Client: What surface does this minibinder cover? The target is DNA-directed RNA polymerase subunit omega from the PVC group.

Target: MNLNYLNIAEEKIPNIPMLVNLISYRTRQLNAGARPMVKPDHPEQDKHDIVLKEIAEGLLTAEMVFSQEEPEIPGLDFDASILL

Starting binder: MSIEEAYNLVDKINVKMYEAVEETIEEIAKEAGLSEETEKKLRKELIILFIKLDDYLDKLVEEVLS

Predicted starting complex, target first:
């Protein structure tokens, strides 16, 4: 796991359950054949590190993924429990 | 149960596990007087562990339901 990308990702998304679930969701998309939004550091880079790079570069945010269930950052509902 | 429903369950498990562990860490840090550096290191290792556990749970879901 790339600690530099992880550190930056934690700064951007300090809600850890939300960060983990965002990484999970995006990794599933990449496994299903979605194209990365960043150039991988190398061709065989671990998909978790690719996702961390997407977050670190500001291209992937929790609002992009979870706001499709609600258009904005959700309040304290079910999506809020993911955000905590 | 559909695979998407199973993934949503995994996501909920991740939230609940973090909540339980976070509450325990806060209590221990307060009672034991853990340094800020030690608490940060512990939280970092937990994040790494949660990412690895999520990956395992997602694989389990895929084996069972696909």
């Amino acid at each position: 796991m790339n600690l530099n990308y992880l550190n930056i990702a934690e700064e951007k998304i300090p809600n850890i359950p939300m960060l983990v679930n965002l990484i999970s969701y995006r990794t599933r998309q990449l496994n299903a054949g979605a194209r990365p939004m960043v150039k991988p550091d190398h061709p065989e880079q671990d998909k978790h590190d690719i996702v961390l790079k997407e977050i670190a570069e500001g291209l992937l945010t929790a609002e992009m993924v979870f706001s499709q269930e609600e258009p904005e950052i959700p309040g304290l509902d079910f999506d809020a429990s993911i955000l905590l | 149960m559909s695979i998407e429903e199973a993934y949503n369950l995994v996501d909920k498990i991740n939230v609940k596990m973090y909540e339980a562990v976070e509450e325990t860490i806060e209590e221990i840090a307060k009672e034991a007087g853990l340094s800020e550096e030690t608490e940060k290191k512990l939280r970092k290792e937990l994040i790494i562990l949660f990412i690895k556990l999520d990956d395992y749970l997602d694989k389990l879901v895929e084996e069972v339901l696909s």

Consultant: Its two helices cover a largely helical surface, where the target's nonpolar Leu6, Ile16, Pro17 and Ile23 mix with its polar Glu10, Asn21, Ser24 and Arg28. The complexes are computed models, so every contact and binding outcome is a prediction rather than a measurement.

Client: In the binder's first helix, Tyr18 rests against the target's Ile16 and Pro17. What does Tyr18→Asp do?

Consultant: It is predicted to diminish binding. Aspartate reaches both residues, but a small charged group probably covers this nonpolar patch less well than a ring.

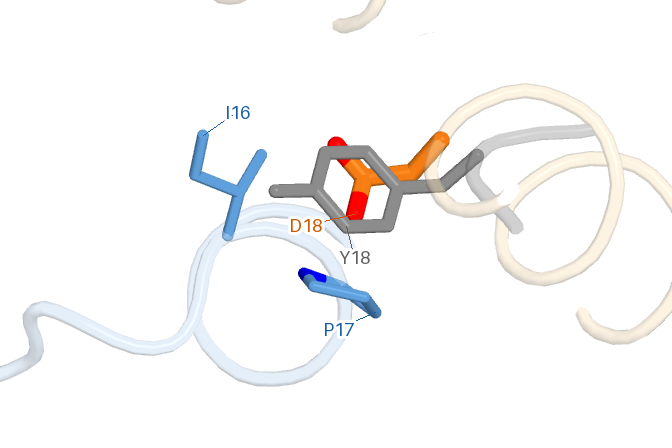
Tyr18→Asp beside target Ile16 and Pro17, with the old side chain gray, the new one orange and target residues blue. Only one of the repeated predictions is pictured each time, with dashes for its possible hydrogen bonds; a bond that most other predictions lack is treated as absent in the text.

Client: Asp58, in the second helix, hydrogen-bonds to target Ser24 and forms a salt bridge with target Arg28. What about Asp58→Pro?

Consultant: The substitution is predicted to be harmful. Proline holds neither partner, and the binder shifts. Losing those bonds and straining the helix may both contribute.

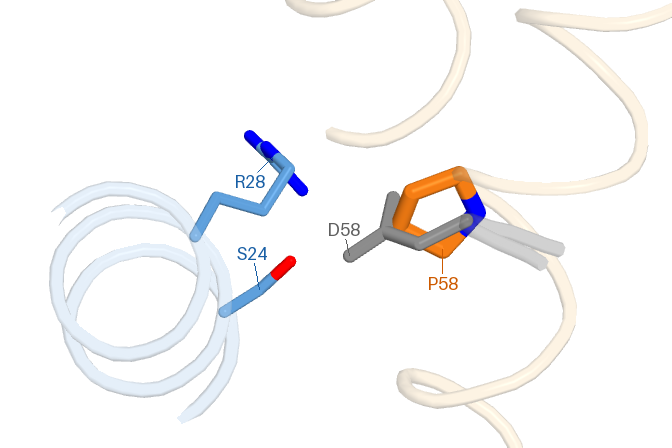
Asp58→Pro with target Ser24 and Arg28.

Client: And Val15→Ile? That first-helix valine lies against the target's Pro17 and Leu84.

Consultant: It is predicted to be harmless, with no real gain, so valine stays. Isoleucine only grazes target Pro17 and Asn21, suggesting that the extra carbon finds little to do.

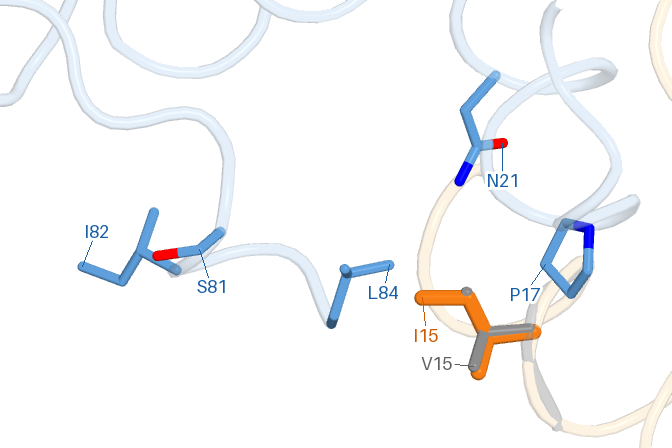
Val15→Ile among target Pro17, Asn21 and Leu84.

Client: On the second helix, Ile47 touches target Glu10 and Ile16. How does Ile47→His fare?

Consultant: This mutant is predicted to boost binding and becomes the working design. Histidine keeps both contacts and adds a hydrogen bond to Glu10, plausibly a better match for that carboxylate. Elsewhere, binder Ile48 gains target Leu3 and binder Asp54 gains target Val20, while binder Asp11 loses its salt bridge to target Arg28.

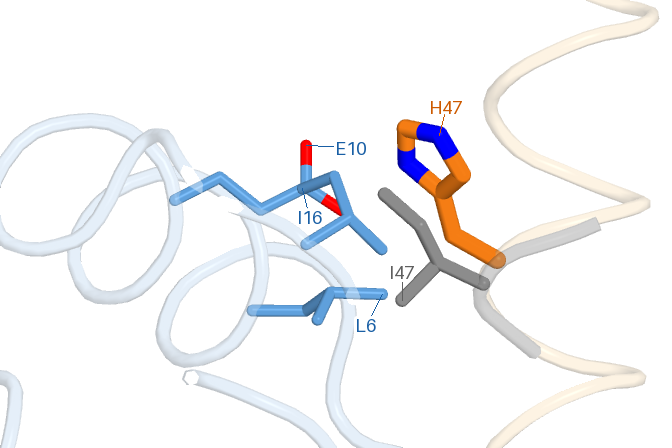
Ile47→His with target Leu6, Glu10 and Ile16.

Client: Binder Val15 still meets target Pro17 and Leu84. What happens with Val15→Thr?

Consultant: Predicted binding diminishes. Threonine keeps Pro17 but lets go of Leu84, and binder Lys44 slips off target Leu6. Threonine is shaped much like valine, so its polar hydroxyl is the likely drawback.

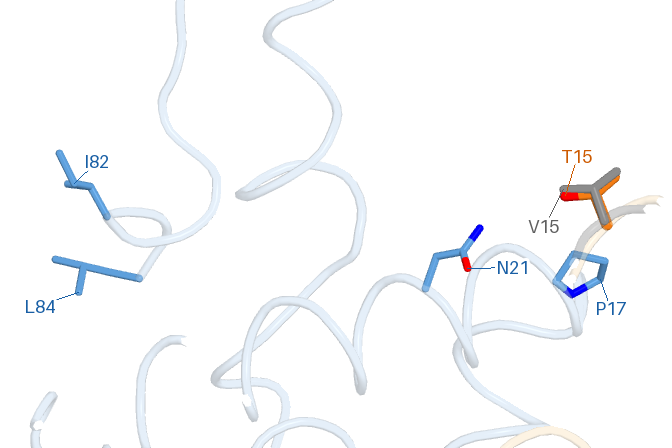
Val15→Thr near target Pro17, Asn21 and Leu84.

Client: The binder's new His47 bonds to target Glu10 and leans on both Glu10 and Ile16. What of His47→Asn?

Consultant: The prediction is essentially unchanged, and histidine stays. Asparagine retains the hydrogen bond and the Ile16 contact, although packing against target Glu10, Leu3 and Leu6 is reduced. That suggests the bond matters more than the ring.

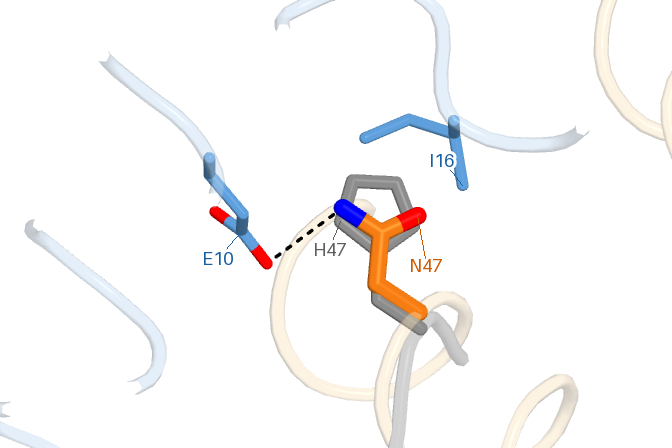
His47→Asn beside target Glu10 and Ile16.

Client: Ile51, on the second helix, nestles among target Met1, Ile23 and His48. What does Ile51→Trp bring?

Consultant: It is predicted to be very harmful. Tryptophan touches the same residues, but the binder moves. Despite new polar contacts elsewhere, its Asn14 loses a hydrogen bond to target Asn21, and its Tyr18 leaves target Pro17. The ring is probably too bulky for the original fit.

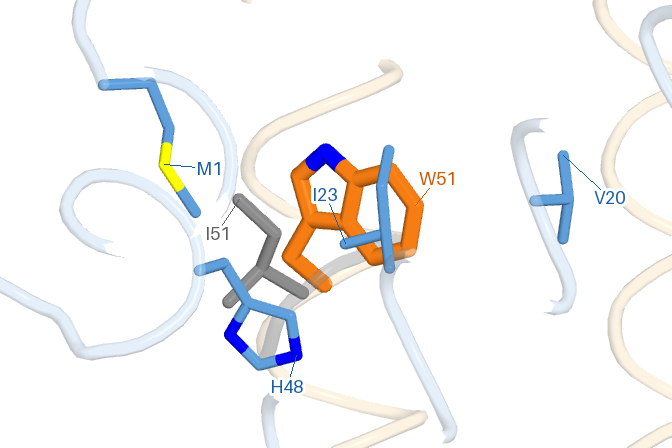
Ile51→Trp with target Met1, Val20, Ile23 and His48, the old binder overlaid on the new pose.

Client: Lys44, in the same helix, touches target Leu6, hydrogen-bonds to target Asn7 and pairs with the charge of target Glu10. How about Lys44→Tyr?

Consultant: Binding is expected to diminish. Tyrosine lies against target Leu3 and Leu6 and bonds to the Leu3 backbone, which apparently cannot repay the loss of lysine's polar partners.

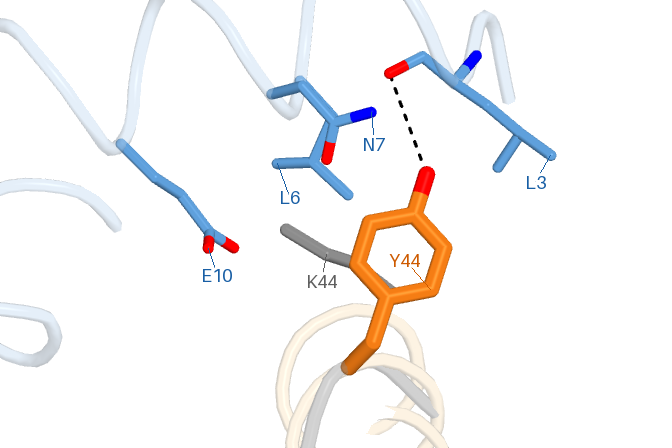
Lys44→Tyr with target Leu3, Leu6, Asn7 and Glu10.

Client: What if the binder's valine against target Pro17 and Leu84 undergoes Val15→Ser?

Consultant: That is predicted to diminish binding sharply. Serine merely brushes target Pro17 and Asn21, and binder Asn14 loses its bond to Asn21. Being both smaller and more polar, serine likely gives up even more nonpolar contact than threonine.

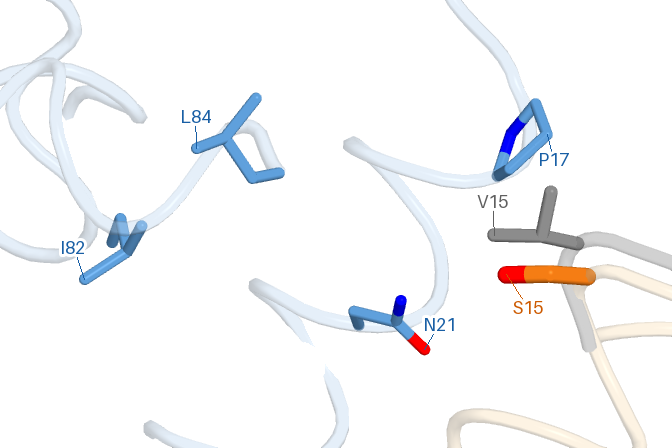
Val15→Ser near target Pro17, Asn21 and Leu84.

Client: And Asp58→His, where the binder's aspartate engages target Ser24 and Arg28?

Consultant: The predicted harm is large. Histidine still bonds to Ser24 and rests against Arg28, but the salt bridge is gone. Together with the proline mutant, this points to a need for negative charge here.

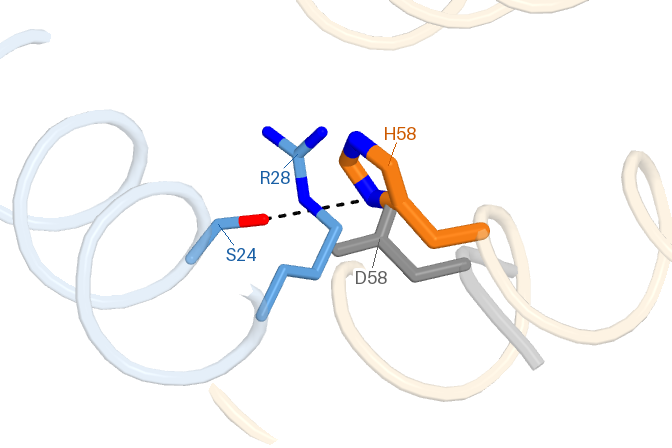
Asp58→His beside target Ser24 and Arg28.

Client: Ile13, in the first helix, has no lasting contact with the target. Does Ile13→Leu matter?

Consultant: It is predicted to be helpful and joins His47 in the working design. Leucine also stays clear of the target, and binder Ile48 loses target Leu3, so the contacts do not explain the gain. Leucine's greater preference for helices might contribute.

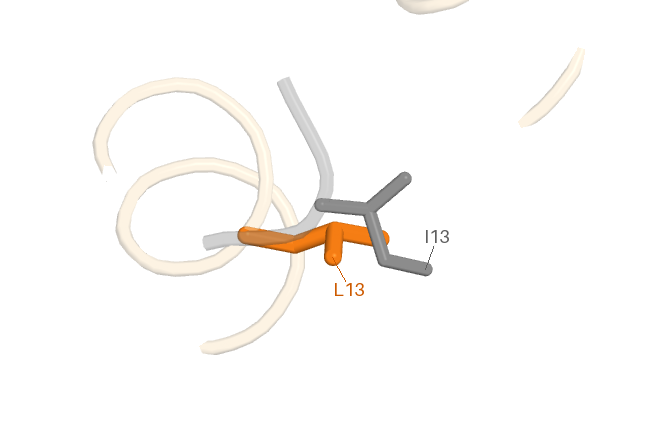
Ile13→Leu, with no target residue near enough to draw.

Client: In this working design, binder Val15 rests only on target Pro17. How does Val15→Thr do here?

Consultant: Again it is predicted to be harmful. Threonine keeps the Pro17 contact, so polarity remains the likelier cause than a lost partner.

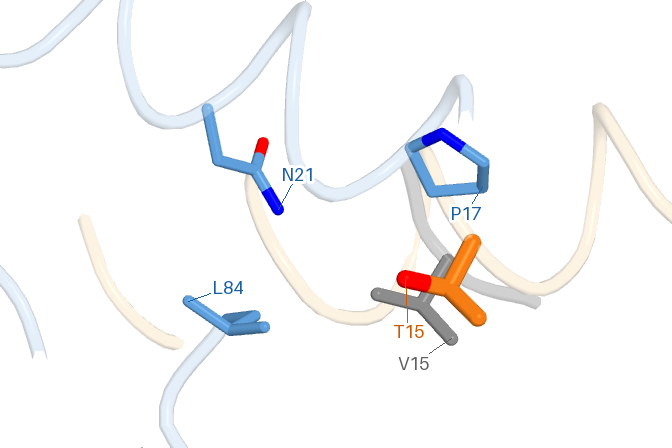
Val15→Thr with target Pro17, Asn21 and Leu84.

Client: Glu19, on the first helix, has no consistent target partner. What about Glu19→Tyr?

Consultant: The mutant is predicted to diminish binding. Tyrosine finds no partner either, while binder Ile48 regains target Leu3. The contacts leave this result unexplained.

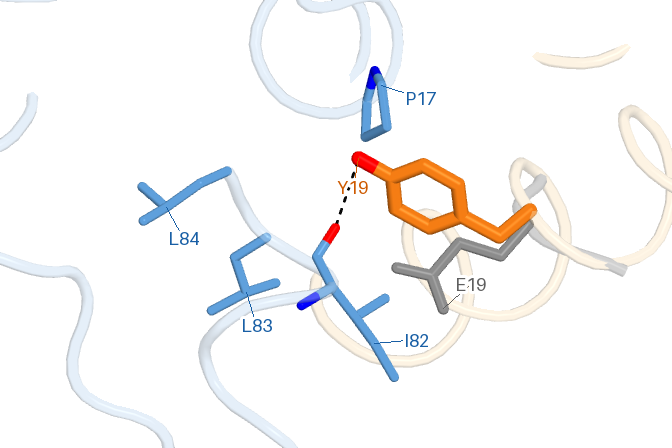
Glu19→Tyr near target Pro17, Ile82, Leu83 and Leu84, the old binder overlaid on the new pose.

Client: Asp55, in the second helix, sits against target His48. What follows from Asp55→Gln?

Consultant: A harmful effect is predicted. Glutamine still meets His48, while binder Ile48 trades target Leu6 for Leu3 and binder Ile51 picks up that Leu6. A shorter, negatively charged side chain may suit the histidine better.

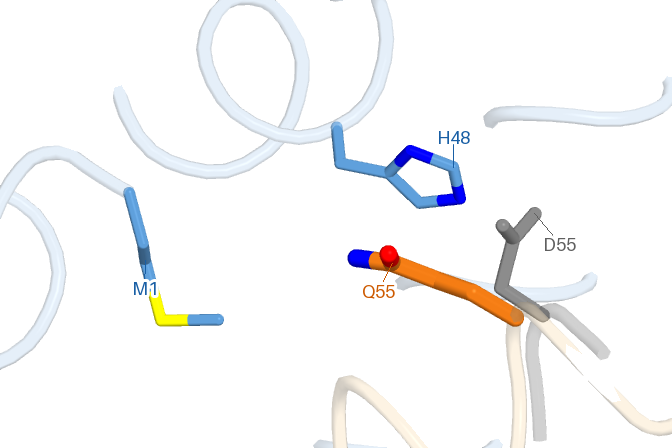
Asp55→Gln with target Met1 and His48.

Client: And Glu26→Arg? This first-helix glutamate makes no sustained contact with the target.

Consultant: It is predicted to boost binding, so the working design takes it on. Arginine makes no such contact either, and the interface looks unchanged. The reversal might improve the binder's charge balance, but the contacts offer no explanation.

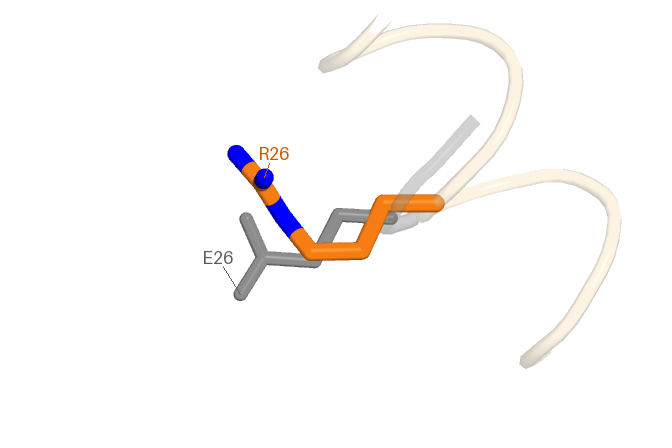
Glu26→Arg, with no target residue within drawing range.

Client: Binder Lys44 now holds target Asn7 by a hydrogen bond and target Glu10 by a salt bridge. What does Lys44→Phe do?

Consultant: It is predicted to be severely harmful. Phenylalanine lies against target Leu6, Asn7 and Glu10 but can form neither bond. As with tyrosine, aromatic packing seems a poor replacement for the charged amine.

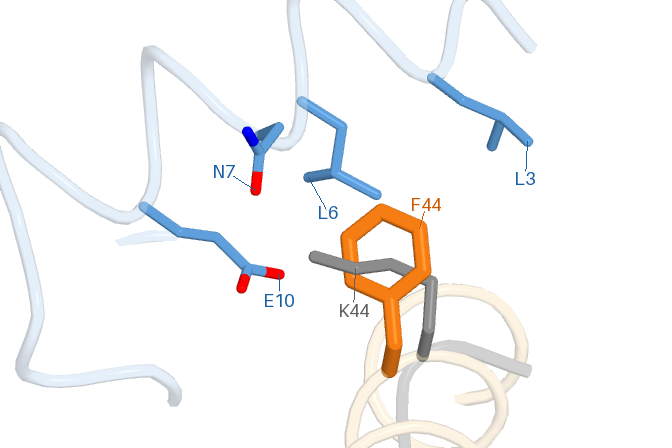
Lys44→Phe with target Leu3, Leu6, Asn7 and Glu10.

Client: Which design comes out best overall?

Consultant: The one carrying Ile47→His, Ile13→Leu and Glu26→Arg. It is predicted to bind far better than the start, and its interface is modeled with confidence.

Its sequence is: MSIEEAYNLVDKLNVKMYEAVEETIREIAKEAGLSEETEKKLRKELHILFIKLDDYLDKLVEEVLS

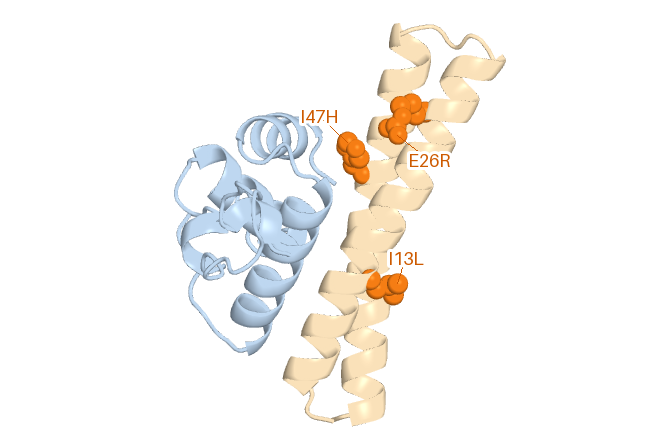
The final complex, with the target pale blue, the binder pale orange and side chains that differ from the start as orange spheres.

Client: So what does this target want from a binder?

Consultant: The predictions favor nonpolar packing supported by matched charges. On the binder, that means Tyr18 over target Ile16 and Pro17, valine or isoleucine at position 15, and a moderately sized Ile51 against target Met1 and Ile23. They favor positive Lys44 and a hydrogen-bond donor at 47, histidine or asparagine, facing target Glu10, along with negative Asp58 facing target Arg28 and Asp55 beside target His48. Binder Asn14 and Asp54 also bond to target Asn21 and Ser24, respectively, though no mutant tests them. Away from the interface, the binder's Leu13 and Arg26 are favored for uncertain reasons.

The predictions argue against small polar residues at binder position 15, aspartate at 18, tyrosine at 19, aromatic rings at 44, tryptophan at 51, and giving up the acids at 55 and 58.